Minibinder design against ribosome maturation factor RimM

The target was RimM from Hyphomicrobiales, a protein that helps assemble the small ribosomal subunit. Its site comprised strands and loops bearing hydrophobic and acidic side chains. All structures and binding effects here were computed, not measured.

Target sequence: MGKSKDNFVRLATIAAAHGIKGDVKLVVFTADPLGLSSYGKLFDENGRSFKIDHIRKTGNAVIAHFSGIDDRSHAEALNGIALYVDRQQLPDDLEEDEFYQTDLIGLRVRDENNGHVIGKVNAVFDFGGGDILELKIEGEGLKLIPFSKAAVPEIDIGEGFISIDRVAAGLVDDDLDSGHEEEQ

Starting binder, 66 residues: QYNLLTLLTEEEAFKKWLGYLEAVIDDPEEFKKVKKEMKEAKKKGDIQEILKIGVKYYRKFEEKNQ

Substitutions were made in the binder; residues with three-letter names are the target's unless marked otherwise.

1. Glutamate 10 to glutamine and tryptophan 17 to glutamate changed the first helix, where the glutamate hydrogen-bonded to Ser148 and the tryptophan lay against Phe127 and Ile132. The predicted change in binding was negligible, and the starting design stayed. Glutamine met Ala150, while the new glutamate only grazed Gly129 and Gly130, suggesting that the tryptophan's packing was dispensable or offset.

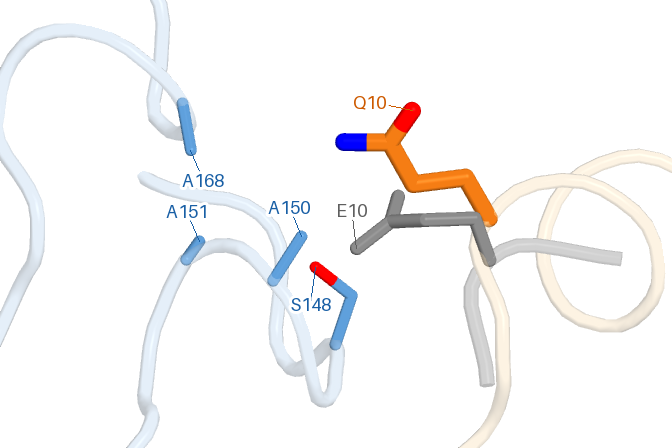
Glutamate 10 (gray) to glutamine (orange), with target residues including Ser148 and Ala150 in blue. Only one of the repeated predictions is pictured each time, with dashes for its possible hydrogen bonds; the description keeps to bonds found in a majority of the models.

2. Leucine 4 to lysine, in the binder's strand, came with glycine 54 to alanine, in the third helix. Leucine had contacted Leu94, Glu98 and Tyr100; glycine hardly reached Phe127. The pair was a predicted gain for binding and was kept. Lysine retained Leu94 and Tyr100 while forming a salt bridge with Glu98, alanine rested on Phe127, and binder Arg59 paired with Glu134. Either charge pairing or snugger helix packing could have helped.

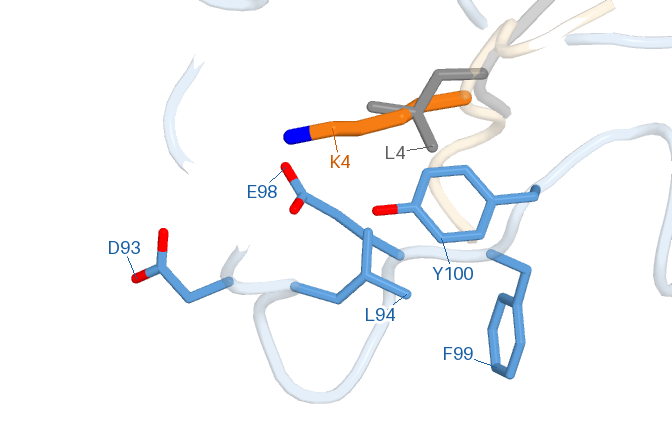
Leucine 4 to lysine, beside Leu94, Glu98 and Tyr100.

3. Leucine 7 to glutamate replaced a loop residue nestled among Phe99, Phe147, Ser148, Lys149 and Ile155. With it included, the binder was expected to track the best design so far closely, and it was not kept. Glutamate lost Phe99, Ile155 and a backbone hydrogen bond to Asp97. The contacts did not explain this tolerance.

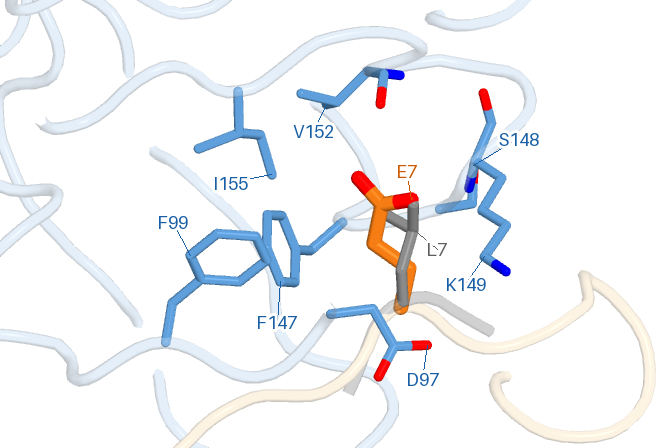
Leucine 7 to glutamate, beside Phe147, Lys149 and Ile155.

4. Glutamine 1 to methionine accompanied threonine 6 to tryptophan. The terminal glutamine had brushed Arg10 and Thr102, and the strand threonine touched Asp97. With both in place, the modelled target was engaged about as well as before; neither was retained. Methionine found no steady partner, while tryptophan spread across Thr30, Ala31, Glu98, Gly128 and Gly129.

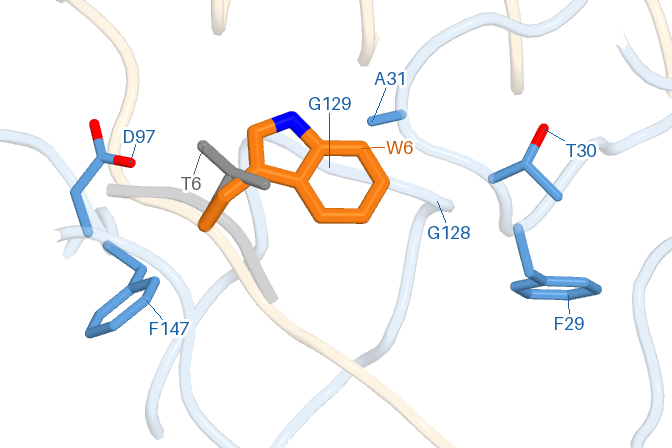
Threonine 6 to tryptophan, near Thr30, Ala31 and Gly129.

5. Threonine 6 to tryptophan was tried alone, again replacing the contact with Asp97. No net effect on predicted binding followed, and threonine stayed. The ring reached the same residues plus Phe29, perhaps too superficially to add anything.

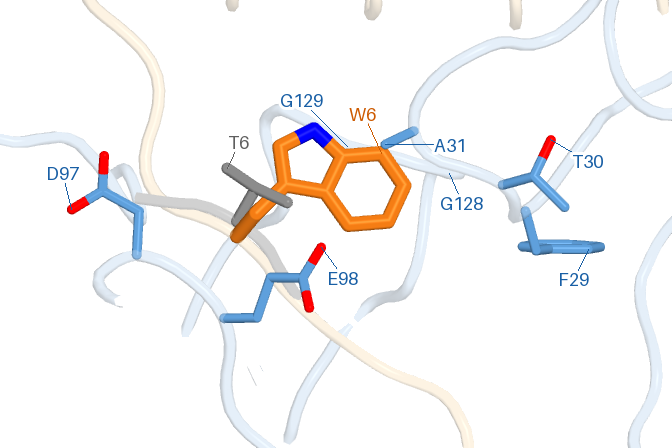
Threonine 6 to tryptophan, near Phe29, Thr30 and Glu98.

6. Threonine 6 to isoleucine, beside Asp97, came with alanine 23 to glycine, where the first helix skimmed residues including Ala15 and Val27. Binding was expected to fall, and both were dropped. Isoleucine made only glancing contacts, glycine made no steady ones, and binder Tyr20 and Phe61 lost Val27 and Ala15, respectively. Glycine may have loosened the helix, though its effect was not isolated.

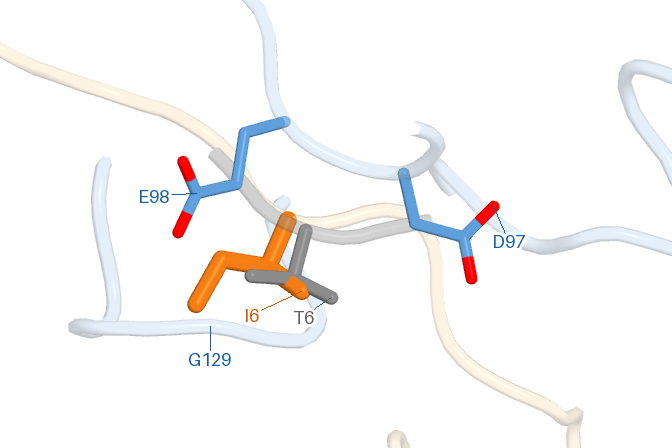
Threonine 6 to isoleucine near Asp97 and Glu98, with the old binder laid onto the new pose.

7. Threonine 6 to aspartate, again beside Asp97, joined valine 24 to leucine, which replaced faint contacts with Ala15 and Val27. The predicted change in binding was a decrease, so neither was kept. Leucine had no steady partner, and aspartate sat near Glu98, plausibly repelling it.

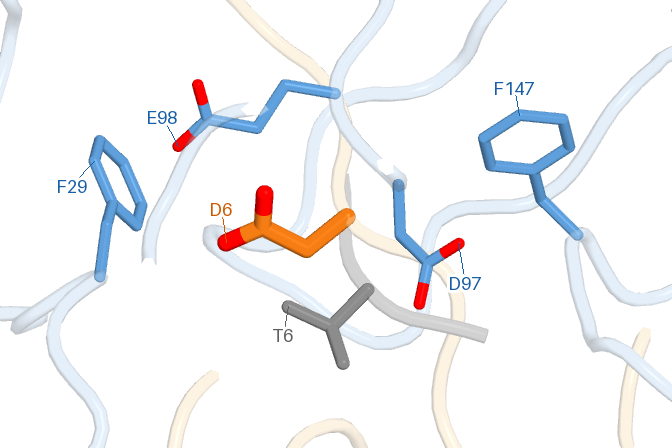
Threonine 6 to aspartate, near Asp97 and Glu98.

8. This trial combined glutamine 1 to lysine, leucine 51 to phenylalanine and phenylalanine 61 to tryptophan. Glutamine had been scarcely engaged; in the third helix, leucine sat against Ile132, Leu144, Ile145 and Pro146, and phenylalanine against Thr13 and Ala15. The set was a large predicted loss for binding and was discarded. Lysine remained peripheral, and tryptophan added a hydrogen bond to Ala15's backbone. Position 51 kept its partners, but binder Ile47 lost Pro146 and binder Gln48 lost Ala169 and Gly170, suggesting that the new phenyl ring wedged them away.

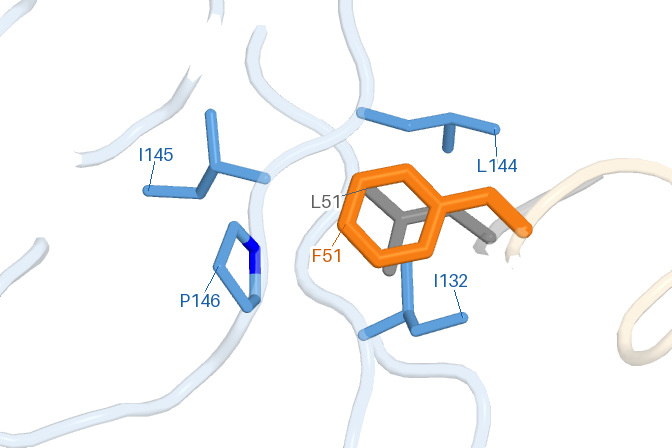
Leucine 51 to phenylalanine, among Ile132, Leu144, Ile145 and Pro146.

9. Tyrosine 2 to tryptophan came with glutamate 62 to glutamine. The loop tyrosine had touched Val9, Arg87 and Tyr100; the helical glutamate had no steady partner. Carrying both, the binder was expected to roughly match the best design so far, which stayed. The partners were unchanged, so the larger ring apparently offered nothing new.

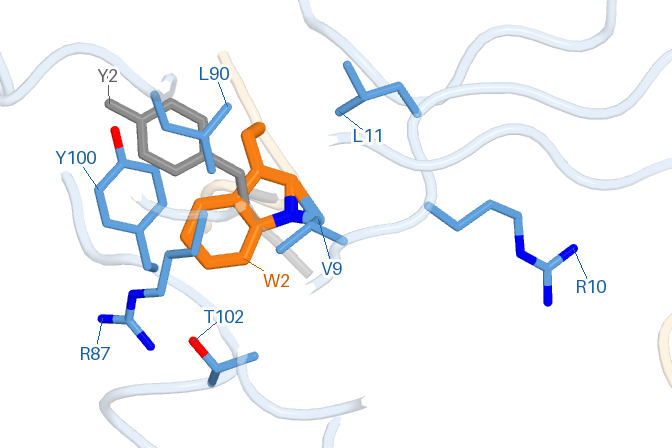
Tyrosine 2 to tryptophan near Val9, Arg87 and Tyr100, with the old binder overlaid.

10. Glutamate 22 to glutamine, glutamine 48 to asparagine and tyrosine 58 to leucine changed the first and third helices. Glutamate had contacted Lys25 and Ala61, glutamine bonded to the Leu144 and Ala169 backbones, and tyrosine lay along Phe125 to Phe127. With these in place, the modelled target was engaged less well, and all were dropped. Position 22 bonded to Asn60, but asparagine lost both backbone bonds and leucine lost one to Asp126, probably for want of reach and a hydroxyl, respectively.

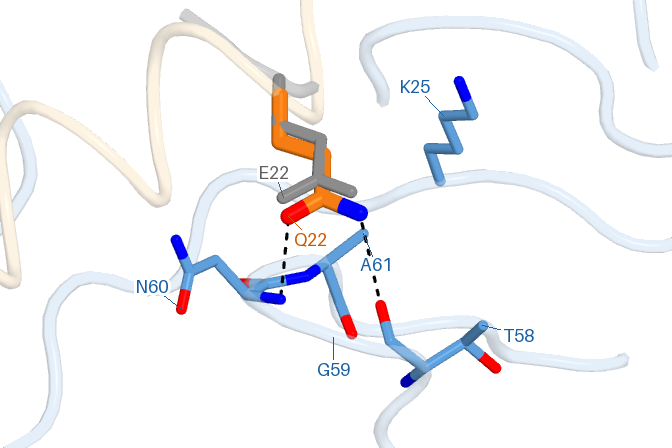
Glutamate 22 to glutamine, near Lys25, Asn60 and Ala61.

11. Lysine 16 to glycine removed a first-helix side chain that leaned on Gly129. Predicted binding was enhanced, and the substitution was carried forward. Glycine only grazed Gly129 and Gly130, while binder Glu10 gained a hydrogen bond to Ala150's backbone. Less bulk may have let the helix settle beside the glycine-rich target loop.

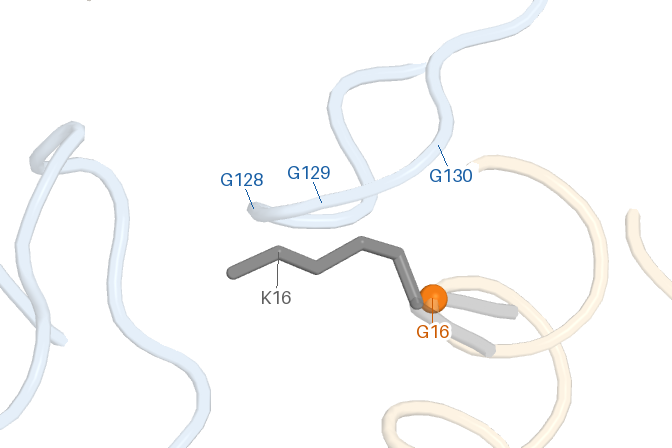
Lysine 16 to glycine, beside Gly128, Gly129 and Gly130.

12. Tyrosine 2 to proline, tryptophan 17 to glutamine and glycine 19 to asparagine came together. Tyrosine by then only brushed its partners, tryptophan contacted Phe127, Gly130, Ile132 and Pro146, and glycine skimmed Asn60. Binding was expected to rise, and all three were kept. Proline rested on Leu90 and Tyr100, glutamine preserved a hydrogen bond to Gly130's backbone, and asparagine had no steady partner. Binder Gln1 and Lys4 both gained Asp93, so a better-seated N-terminus may have contributed.

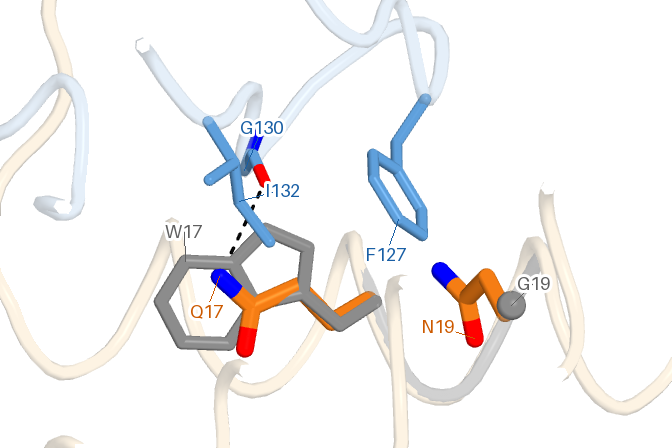
Tryptophan 17 to glutamine and glycine 19 to asparagine, with Phe127, Gly130, Ile132 and the old binder overlaid.

13. Proline 2 to glutamine replaced the ring against Leu90 and Tyr100. The computed change in binding was negligible, and proline stayed. Glutamine held only Tyr100, suggesting that proline itself was not essential.

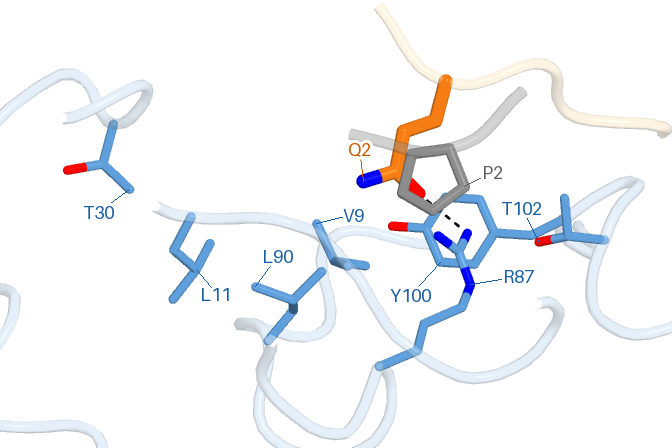
Proline 2 to glutamine, near Leu90 and Tyr100.

14. Glutamine 1 to aspartate altered a residue hydrogen-bonded to Ala31 and Asp93. It was a non-event for predicted binding and was not adopted. Aspartate made no steady contact, and binder Lys4 traded its Asp93 salt bridge for a bond to that residue's backbone. These terminal contacts seemed expendable.

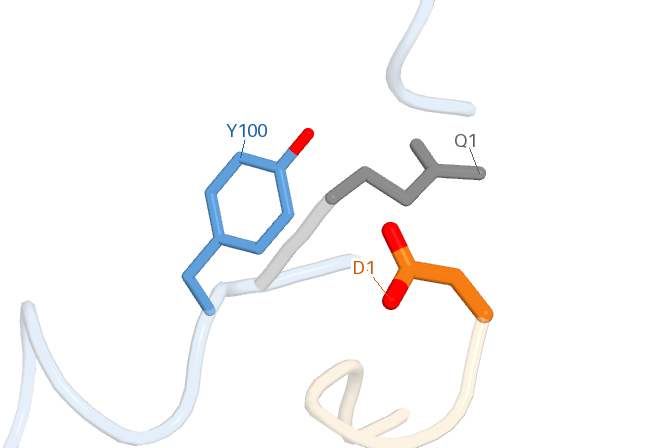
Glutamine 1 to aspartate, with Tyr100 and the old binder overlaid.

15. Glycine 16 to asparagine accompanied glutamine 17 to tryptophan. Glycine had grazed Phe127 and Gly129, and glutamine bonded to Gly130. With both included, the binder was expected to underperform the best design so far, which stayed. Asparagine pressed on Gly129, and tryptophan regained its earlier partners. Despite the added contact, the bulk may have crowded the target loop.

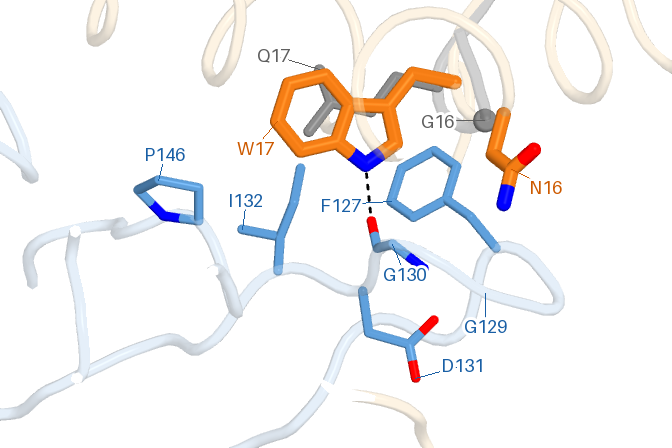
Glycine 16 to asparagine and glutamine 17 to tryptophan, beside Phe127, Gly129 and Gly130.

16. Lysine 4 to alanine, leucine 5 to phenylalanine and leucine 7 to arginine changed the strand and adjoining loop. Lysine had paired with Asp93 and Glu98, leucine 5 contacted Leu104, Val124, Asp131 and Phe147, and leucine 7 lay against Phe147 and Ile155. With these in place, the modelled target was engaged far less well, and none was kept. Phenylalanine added Gln101 and arginine paired with Asp97, but the lysine's salt bridges vanished, as did backbone bonds to Asp97 and Gln101. Lost charge pairing and a distorted strand were both plausible causes.

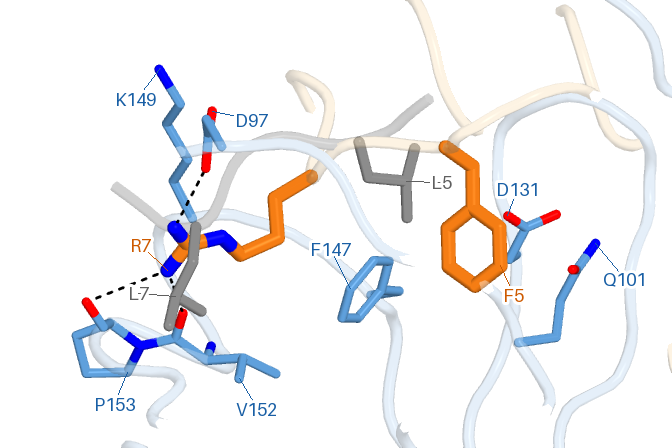
Leucine 5 to phenylalanine and leucine 7 to arginine, near Asp97, Gln101 and Phe147.

17. Leucine 5 to tyrosine, against Val124 and Phe147, came with tyrosine 58 to tryptophan, along Phe125 to Phe127. Predicted binding was impaired, and both were dropped. The new tyrosine touched more of the target and bonded to Gln101, while tryptophan kept the bond to Asp126's backbone. The contacts gave no clear explanation, though crowding was possible.

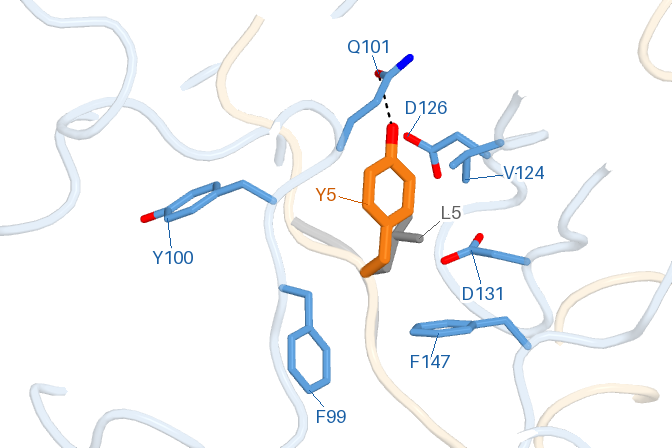
Leucine 5 to tyrosine near Gln101, Val124 and Phe147, with the old binder overlaid.

18. Alanine 13 to glutamate, alanine 54 to glutamate and arginine 59 to histidine altered the first and third helices. Alanine 13 had skimmed Gly129, Gly130 and Ser148, alanine 54 touched Phe127, and arginine paired with Glu134. Binding was expected to fall, and the set was discarded. Glutamate 13 bonded to Asp131's backbone, glutamate 54 lay against Phe127 and Ile132, and histidine lost the salt bridge. That loss, or charge on a hydrophobic patch, may have been responsible.

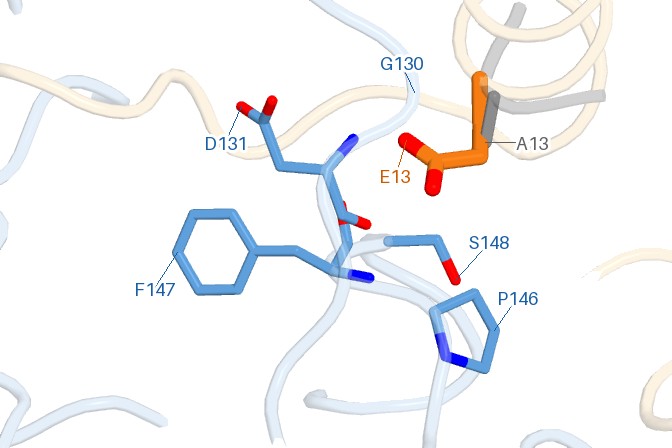
Alanine 13 to glutamate, near Gly130, Asp131 and Pro146.

The overall best design came from trial 12 and also carried the substitutions of trials 2 and 11. It was predicted to bind far better than the start, with a confidently modelled interface.

Final binder: QPNKLTLLTEEEAFKGQLNYLEAVIDDPEEFKKVKKEMKEAKKKGDIQEILKIAVKYYRKFEEKNQ

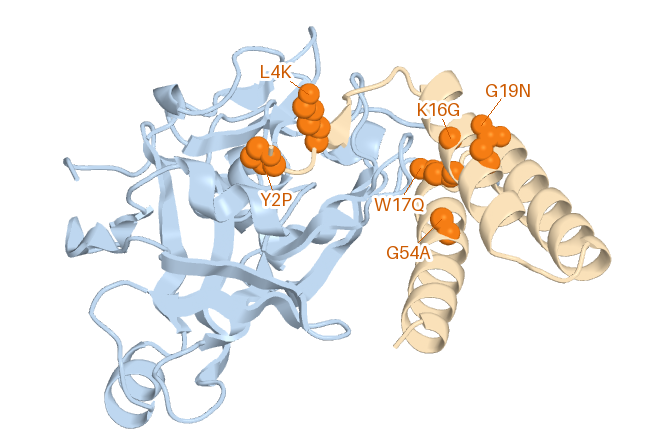
The final complex, with the target pale blue, the binder pale orange and side chains differing from the start as orange spheres.

The predictions favored an N-terminal segment whose backbone paired with Asp97, Phe99 and Gln101, with lysine at binder position 4 facing Asp93 and Glu98 and leucine at 5 against Val124 and Phe147. Beside the glycine-rich loop, they favored glycine at 16 and a modest hydrogen-bonding side chain at 17. In the third helix, they favored aliphatic residues at 47, 51 and 55, alanine at 54, glutamine at 48 and tyrosine at 58 to reach the target backbone, and arginine at 59 opposite Glu134. They disfavored aromatic bulk at 5 and 51, acids at 6 and 54, and shorter side chains at 48, 58 and 59, although each of these warnings came from combined substitutions.